Researcher: The target is a bacterial DUF6916 domain-containing protein: MLEGLTAAQFSSRIGESFVLRLDGGEPPELELVLSEVAEGPVDPRPPEARRAPFSLLFRGPASPALPQRIYKLRHRELGELEIFLVPIRRDAQGLVYEAIFG

The starting nanobody, numbered sequentially, is: EVQLVESGGGVVQPGGSLRLSCAASGFIFSNEIMSWVRQAPGKGPEWVSYIYNIGNFTRYADSVKGRFTISRDNSKNTLYLQMNSLRPEDTALYYCAKPEFAVDVTPEDLSSQGTLVTVSS

Folding the sequences together gives this model.
């Protein structure tokens, strides 16, 4: 499933909510908002075509901070996705997480 | 217990190069994003660069882009920082870190001795 997703499928969904469940946590669910999609350079090695890597940034609330690991995220149209999220920084709007596809 | 041991620092002239190494143990190195952080005399920690667990993606602070290259060798549990075109403002104690936040590094993330880089003419 994740191997078939493209940067374009996420680019059309900037601003949309991806929700994850925290087992035993408070709150029981967190809303992450997709805020950025960026494509990386394509490896030029011939002969196989390869999907260019791309990155996603998600914004979440200031608390709780999610440790880096794979999370199940639900999106109203993309369904359930397993995404490796890495917390990268805090700012005035909450926490920023990064995911890399590629 | 997590152990990080930096090496490769020294005194160089402006425009020179150094390669820093960080030997890691006590955790599964290949599962973790790793960062380089530096602390100049009298200043707080400054994030320099991070690299993803399998080395497929890197990011750099604007102040070092184009001059520094982060890399890793997961078979040797070692993180590297190649520093080229060094400037006096790069003078700092350099640490590798397994941070909670890849860019927002806290003093608690800096548990090692670091390796000193001095850039002076």
């Amino acid at each position: 499933m994740l191997e078939g997703l493209t940067a374009a499928q996420f680019s059309s969904r900037i601003g949309e909510s991806f929700v994850l469940r925290l087992d035993g946590g408070e709150p029981p669910e967190l809303e992450l908002v997709l805020s950025e999609v960026a494509e990386g350079p394509v490896d030029p090695r011939p002969p196989e075509a390869r999907r260019a890597p791309f990155s996603l940034l998600f914004r979440g609330p200031a608390s709780p901070a999610l440790p880096q690991r794979i999370y199940k995220l639900r999106h109203r149209e993309l369904g359930e996705l397993e995404i490796f999220l890495v917390p990268i920084r805090r700012d005035a709007q909450g926490l920023v997480y990064e995911a890399i596809f590629g | 217990e997590v152990q990080l041991v930096e090496s490769g620092g020294g005194v160089v002239q402006p425009g020179g190069s150094l390669r820093l190494s960080c030997a890691a143990s006590g955790f599964i190195f290949s599962n973790e994003i790793m960062s380089w952080v530096r602390q100049a005399p009298g200043k707080g920690p400054e994030w320099v660069s991070y690299i993803y667990n399998i080395g497929n993606f890197t990011r750099y602070a604007d102040s070092v882009k184009g001059r520094f290259t982060i890399s890793r060798d997961n078979s040797k549990n070692t993180l590297y920082l190649q520093m080229n075109s060094l400037r006096p403002e790069d003078t700092a104690l350099y640490y590798c870190a397994k941070p909670e936040f890849a860019v927002d590094v806290t003093p608690e993330d800096l548990s090692s001795q670091g390796t000193l880089v001095t850039v002076s003419s």

Modeller: All structures and binding changes here come from computational predictions for each variant, not from measurements.

Researcher: What does p.Ile33Val do in the binder's CDR1 loop?

Modeller: It is predicted to be tolerated. The smaller valine still touches target Val86 and adds contact with target Gln68, while binder Arg59 loses its hydrogen bond to target Ser55. The start remains the current lead.

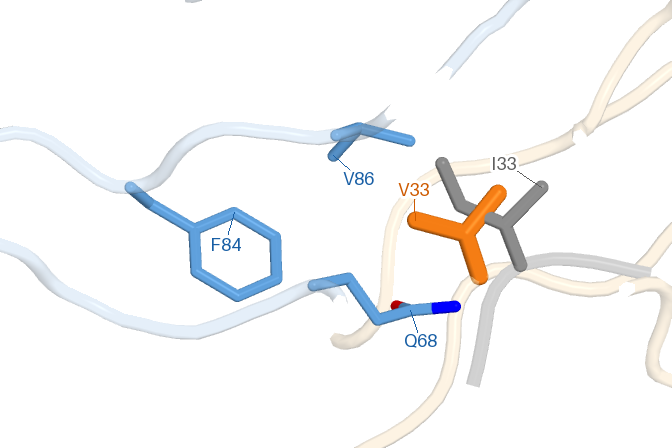
p.Ile33Val, old side chain gray and new orange, with target Gln68, Phe84 and Val86 in blue. Only one of the repeated predictions is pictured each time, with dashes for its possible hydrogen bonds; the text goes by what most predictions agree on, which may be fewer bonds.

Researcher: And p.Ile33Ala + p.Val103Glu, which also alters CDR3?

Modeller: Predicted affinity falls. Glutamate forms a salt bridge with target Arg89, but alanine no longer reaches target Val86, and binder Tyr52 loses its hydrogen bond to target Glu98. Neither swap can be blamed alone.

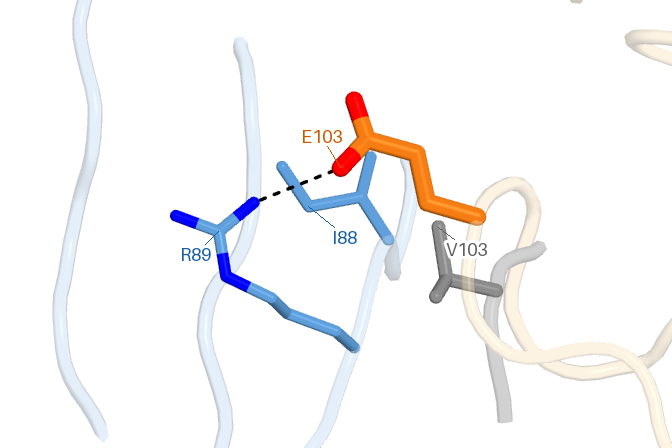
p.Val103Glu beside target Ile88 and Arg89.

Researcher: What about p.Ala102Val in CDR3?

Modeller: That is predicted to be damaging. Valine keeps the backbone hydrogen bond to target Pro87 and adds packing against target Val86, while binder Tyr52 loses packing against target Glu98. The branched side chain may nudge the interface out of position.

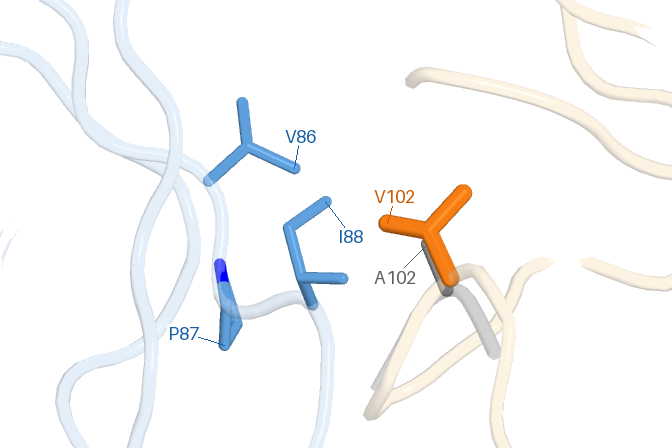
p.Ala102Val with target Val86, Pro87 and Ile88.

Researcher: Further along that loop, p.Asp104Pro?

Modeller: Predicted affinity falls sharply, and the binder cannot be placed reliably. Aspartate pairs its backbone with target Ile88 and hydrogen-bonds to the backbone of target Arg90. Proline lacks both the amide hydrogen and the carboxylate, and its ring probably distorts this stretch.

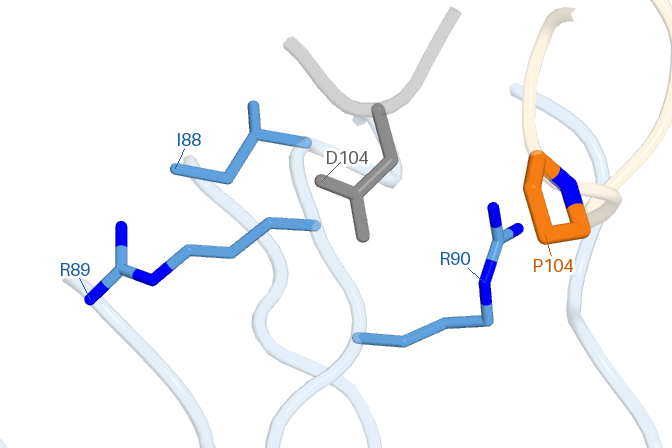
p.Asp104Pro overlaid on the earlier pose, near target Ile88, Arg89 and Arg90.

Researcher: How does p.Gly55Leu fare in CDR2?

Modeller: It is predicted to be advantageous and becomes the current lead. Glycine has no consistent partner, whereas leucine rests against target Ile100 and Gly102, plausibly burying more nonpolar surface. Binder Tyr50 and Val103 also gain packing against target Ile88.

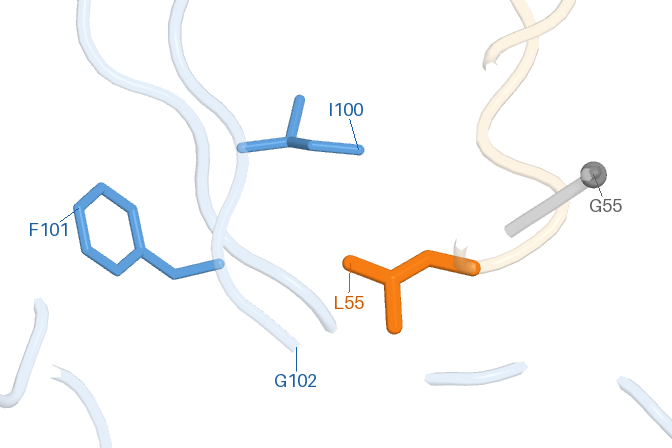
p.Gly55Leu near target Ile100 and Gly102, with the old binder overlaid on the new pose.

Researcher: And nearby, p.Phe57Trp?

Modeller: Predicted affinity holds steady, so the current lead stays. Tryptophan keeps phenylalanine's contacts with target Pro53, Ser55 and Ile100 and extends to target Gly40, Pro41 and Phe54. The wider footprint brings no evident benefit.

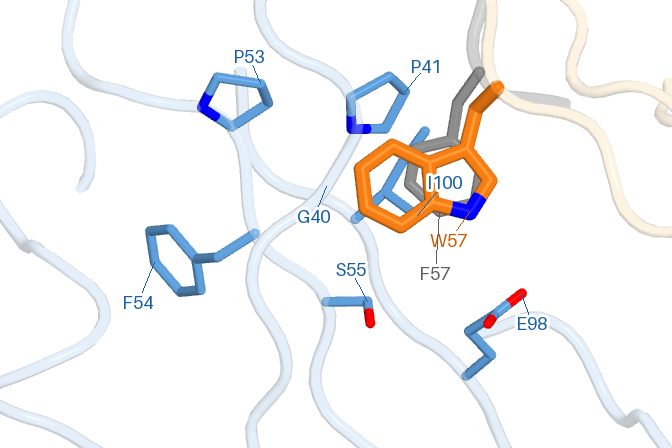
p.Phe57Trp among target Gly40, Pro41, Pro53, Ser55 and Ile100.

Researcher: What happens with p.Tyr52Ile, also in CDR2?

Modeller: Modelled affinity falls. Tyrosine lies across target Phe84, Val86, Glu98 and Ile100 and hydrogen-bonds to that glutamate. Isoleucine, with neither ring nor hydroxyl, retains only target Val86 and Ile100.

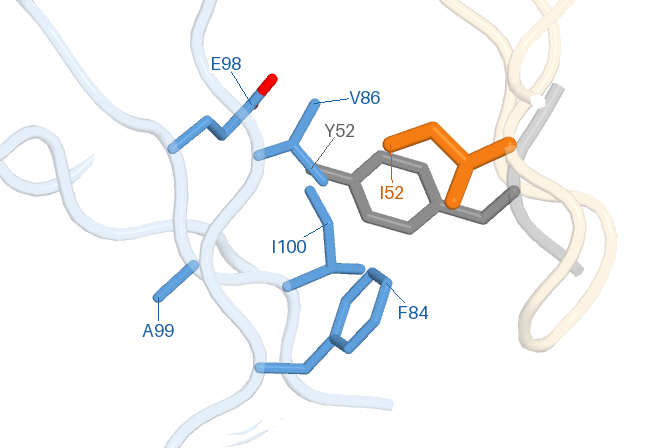
p.Tyr52Ile with target Phe84, Val86, Glu98 and Ile100.

Researcher: What about p.Asn53Asp + p.Phe101Pro, spanning CDR2 and CDR3?

Modeller: This candidate is predicted to be damaging, and it docks differently. Binder Phe101 nestles among target Ala65, Pro87, Ile88, Arg89, Arg90 and Leu95, whereas proline only grazes target Arg69 and Ile70. Aspartate also loses asparagine's faint contact with target Phe84, so either swap could contribute.

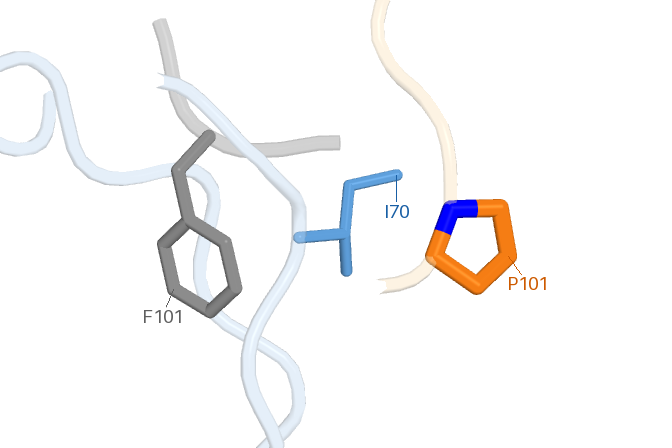
p.Phe101Pro near target Ile70, with the old binder overlaid on the new pose.

Researcher: And p.Phe101Glu alone?

Modeller: Predicted affinity falls steeply, with no dependable binding geometry. A carboxylate probably suits phenylalanine's largely nonpolar site poorly, despite the target arginines nearby.

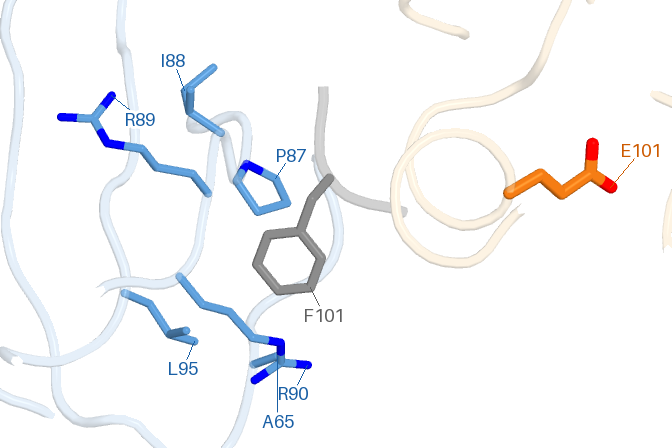
p.Phe101Glu overlaid on the earlier pose, near target Pro87, Arg90 and Leu95.

Researcher: Back in CDR2, p.Tyr52Leu?

Modeller: The swap is predicted to be damaging. Of tyrosine's partners, leucine keeps only target Val86. Together with the isoleucine result, this suggests that hydrophobicity alone cannot replace a flat ring with a hydrogen-bonding tip.

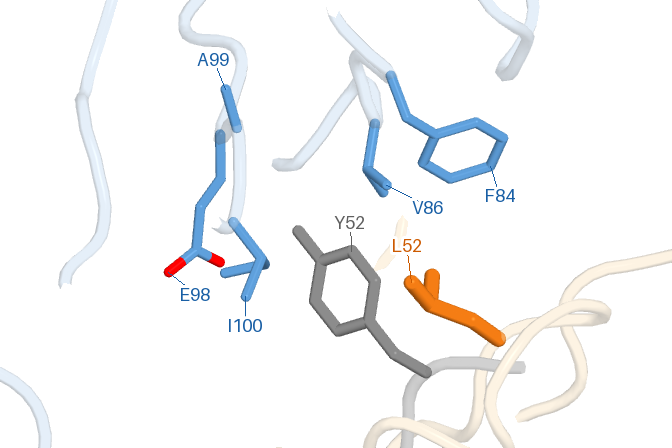
p.Tyr52Leu with target Phe84, Val86, Glu98 and Ile100.

Researcher: How about p.Ile28Thr + p.Phe101Asn, in CDR1 and CDR3?

Modeller: The pair is predicted to be severely damaging, leaving the binder's placement uncertain. Binder Ile28 has no stable target contact, so losing phenylalanine's packing is the likelier cause, though it is not isolated here.

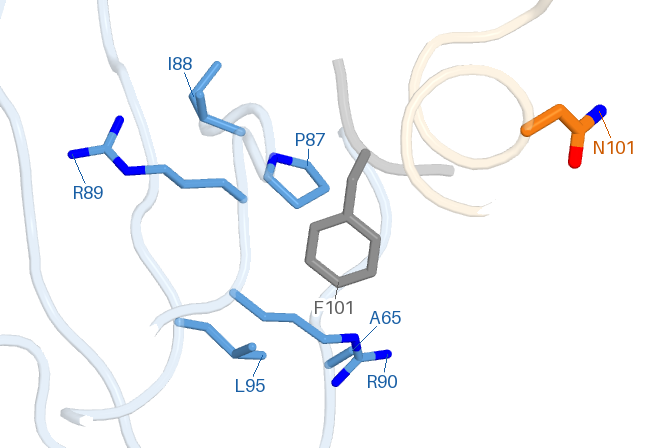
p.Phe101Asn overlaid on the earlier pose, near target Ala65, Pro87 and Leu95.

Researcher: What does p.Ile54Phe do in CDR2?

Modeller: Predicted affinity rises, making this candidate the current lead. Isoleucine only brushes target Ile100, while phenylalanine packs against both it and target Phe84. The longer reach of the ring seems to suit this hydrophobic strand surface.

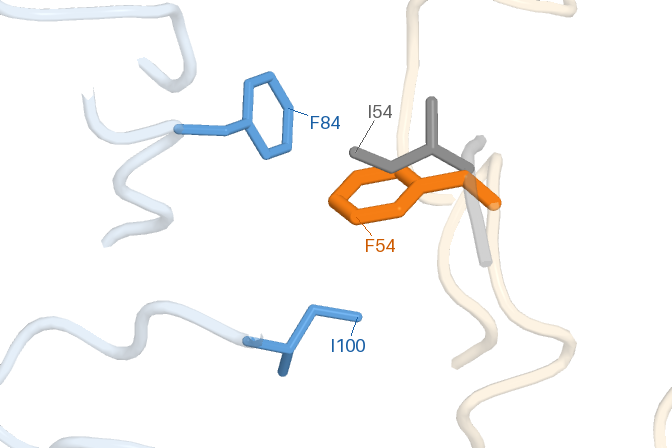
p.Ile54Phe beside target Phe84 and Ile100.

Researcher: And p.Glu32Tyr + p.Phe101Asn, again in CDR1 and CDR3?

Modeller: There is a large fall in predicted affinity, and no trustworthy pose. The pair removes both the glutamate that hydrogen-bonds to target Gln68 and the ring lying against target Pro87 and Leu95. Their effects cannot be separated.

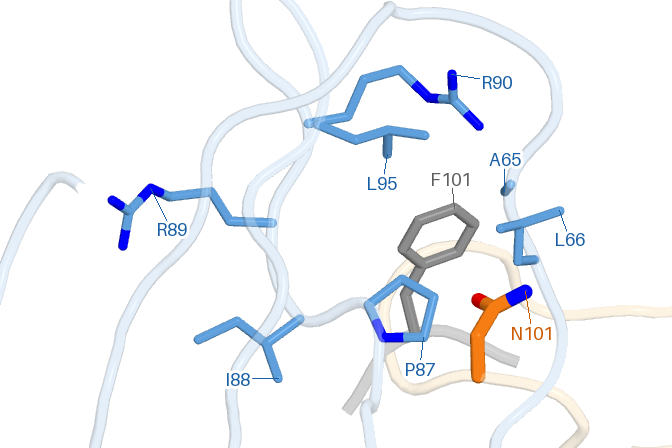
p.Phe101Asn with target Ala65, Leu66, Pro87 and Leu95.

Researcher: What about p.Val103Phe in CDR3?

Modeller: It is predicted to be strongly damaging. Phenylalanine keeps valine's contacts with target Ile88 and adds target Arg89. However, target Ile88 loses packing from binder Tyr50 and a backbone bond from binder Ala102, and binder Phe54 leaves target Ile100. The extra bulk may unsettle the surrounding fit.

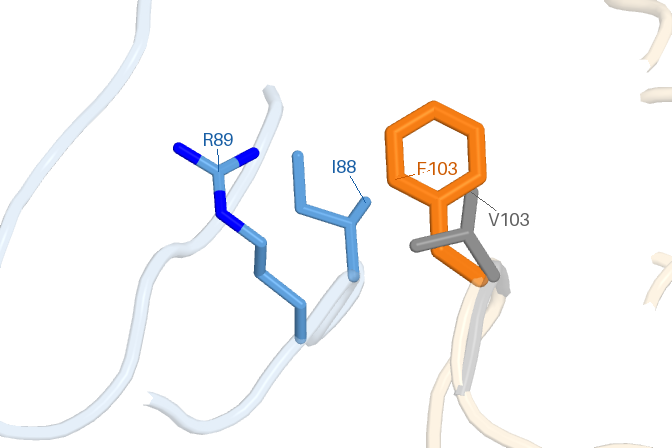
p.Val103Phe beside target Ile88 and Arg89.

Researcher: How does p.Ala102Val behave on the current lead?

Modeller: Predicted affinity falls heavily. Valine retains the backbone bonds to target Pro87 and Ile88 and again reaches target Val86, while binder Glu32 loses its hydrogen bond to target Gln68. These contacts hardly explain so large a drop.

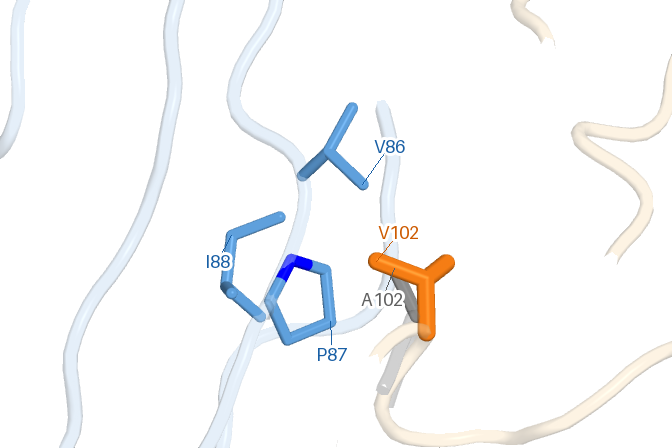
p.Ala102Val against target Val86, Pro87 and Ile88.

Researcher: And next door, p.Phe101Ile?

Modeller: That is predicted to be tolerated, and the current lead is unchanged. Isoleucine keeps all of phenylalanine's partners except target Ala65, although binder Ala102 and Asp104 lose backbone bonds to target Ile88. This position apparently needs hydrophobic bulk more than aromaticity.

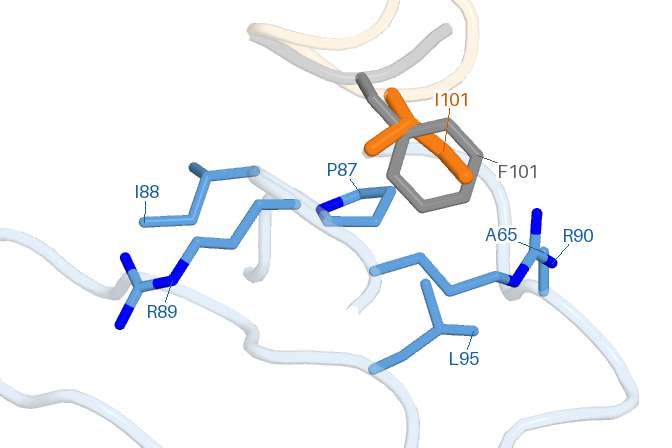
p.Phe101Ile among target Ala65, Pro87, Arg90 and Leu95.

Researcher: What about p.Tyr50Phe + p.Tyr52Met, at the start of CDR2?

Modeller: Modelled affinity falls a long way. Both hydrogen bonds to target Glu98 disappear with the hydroxyls, and methionine misses target Phe84. Depriving that carboxylate of partners is a plausible cost, though each swap's share is unknown.

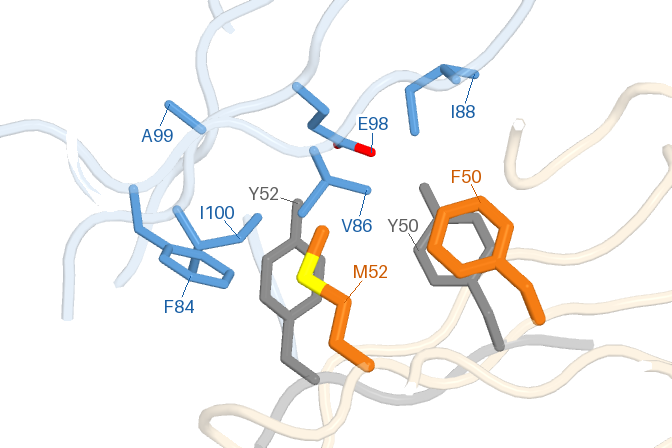
p.Tyr50Phe + p.Tyr52Met with target Phe84, Ile88, Glu98 and Ile100.

Researcher: And p.Ile33Val + p.Ala102Phe, in CDR1 and CDR3?

Modeller: The combination is predicted to be advantageous and becomes the current lead. Phenylalanine preserves alanine's backbone bonds and adds packing against target Gln68 and Val86, while binder position 33 shifts its packing from target Val86 to Gln68 and Phe84. Valine, neutral alone on the starting design, may make room for the ring, but no candidate isolates the phenylalanine.

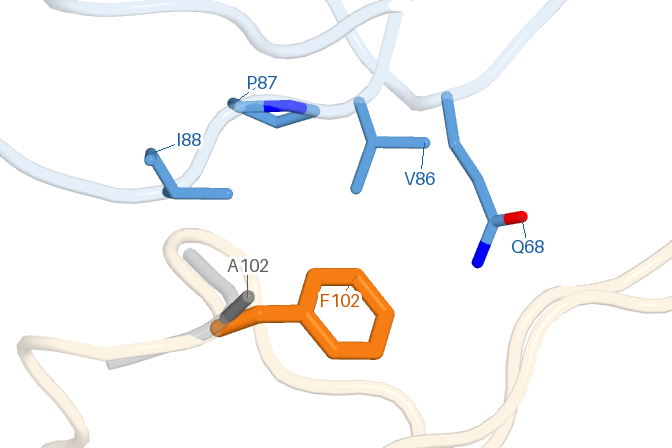
p.Ala102Phe with target Gln68, Val86, Pro87 and Ile88.

Researcher: Which design is best overall?

Modeller: The one carrying p.Ile33Val + p.Ile54Phe + p.Gly55Leu + p.Ala102Phe, with a confidently modelled interface and predicted affinity far above the start: EVQLVESGGGVVQPGGSLRLSCAASGFIFSNEVMSWVRQAPGKGPEWVSYIYNFLNFTRYADSVKGRFTISRDNSKNTLYLQMNSLRPEDTALYYCAKPEFFVDVTPEDLSSQGTLVTVSS

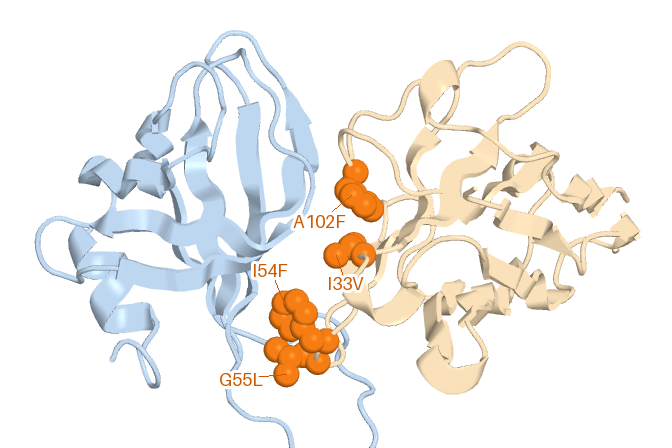
The final complex, target pale blue and binder pale orange, with side chains that differ from the start as orange spheres.

Researcher: So what does this target want from a binder?

Modeller: The predictions favor backbone pairing between binder residues 102 to 104 and the target strand at Pro87 and Ile88, anchored by phenylalanine or isoleucine at binder position 101. They favor tyrosines at binder positions 50 and 52, which join binder Arg59 around target Glu98. Binder Phe54 and Leu55 add hydrophobic cover near target Phe84, Ile100 and Gly102, while binder Phe102 works alongside the smaller Val33 near target Gln68.

On the binder, they argue against aliphatic replacements at 52, glutamate and probably other polar residues at 101, valine at 102, phenylalanine at 103 and proline at 104. Added bulk seems useful only where it fits without disturbing the strand pairing or the hydrogen bonds to target Glu98.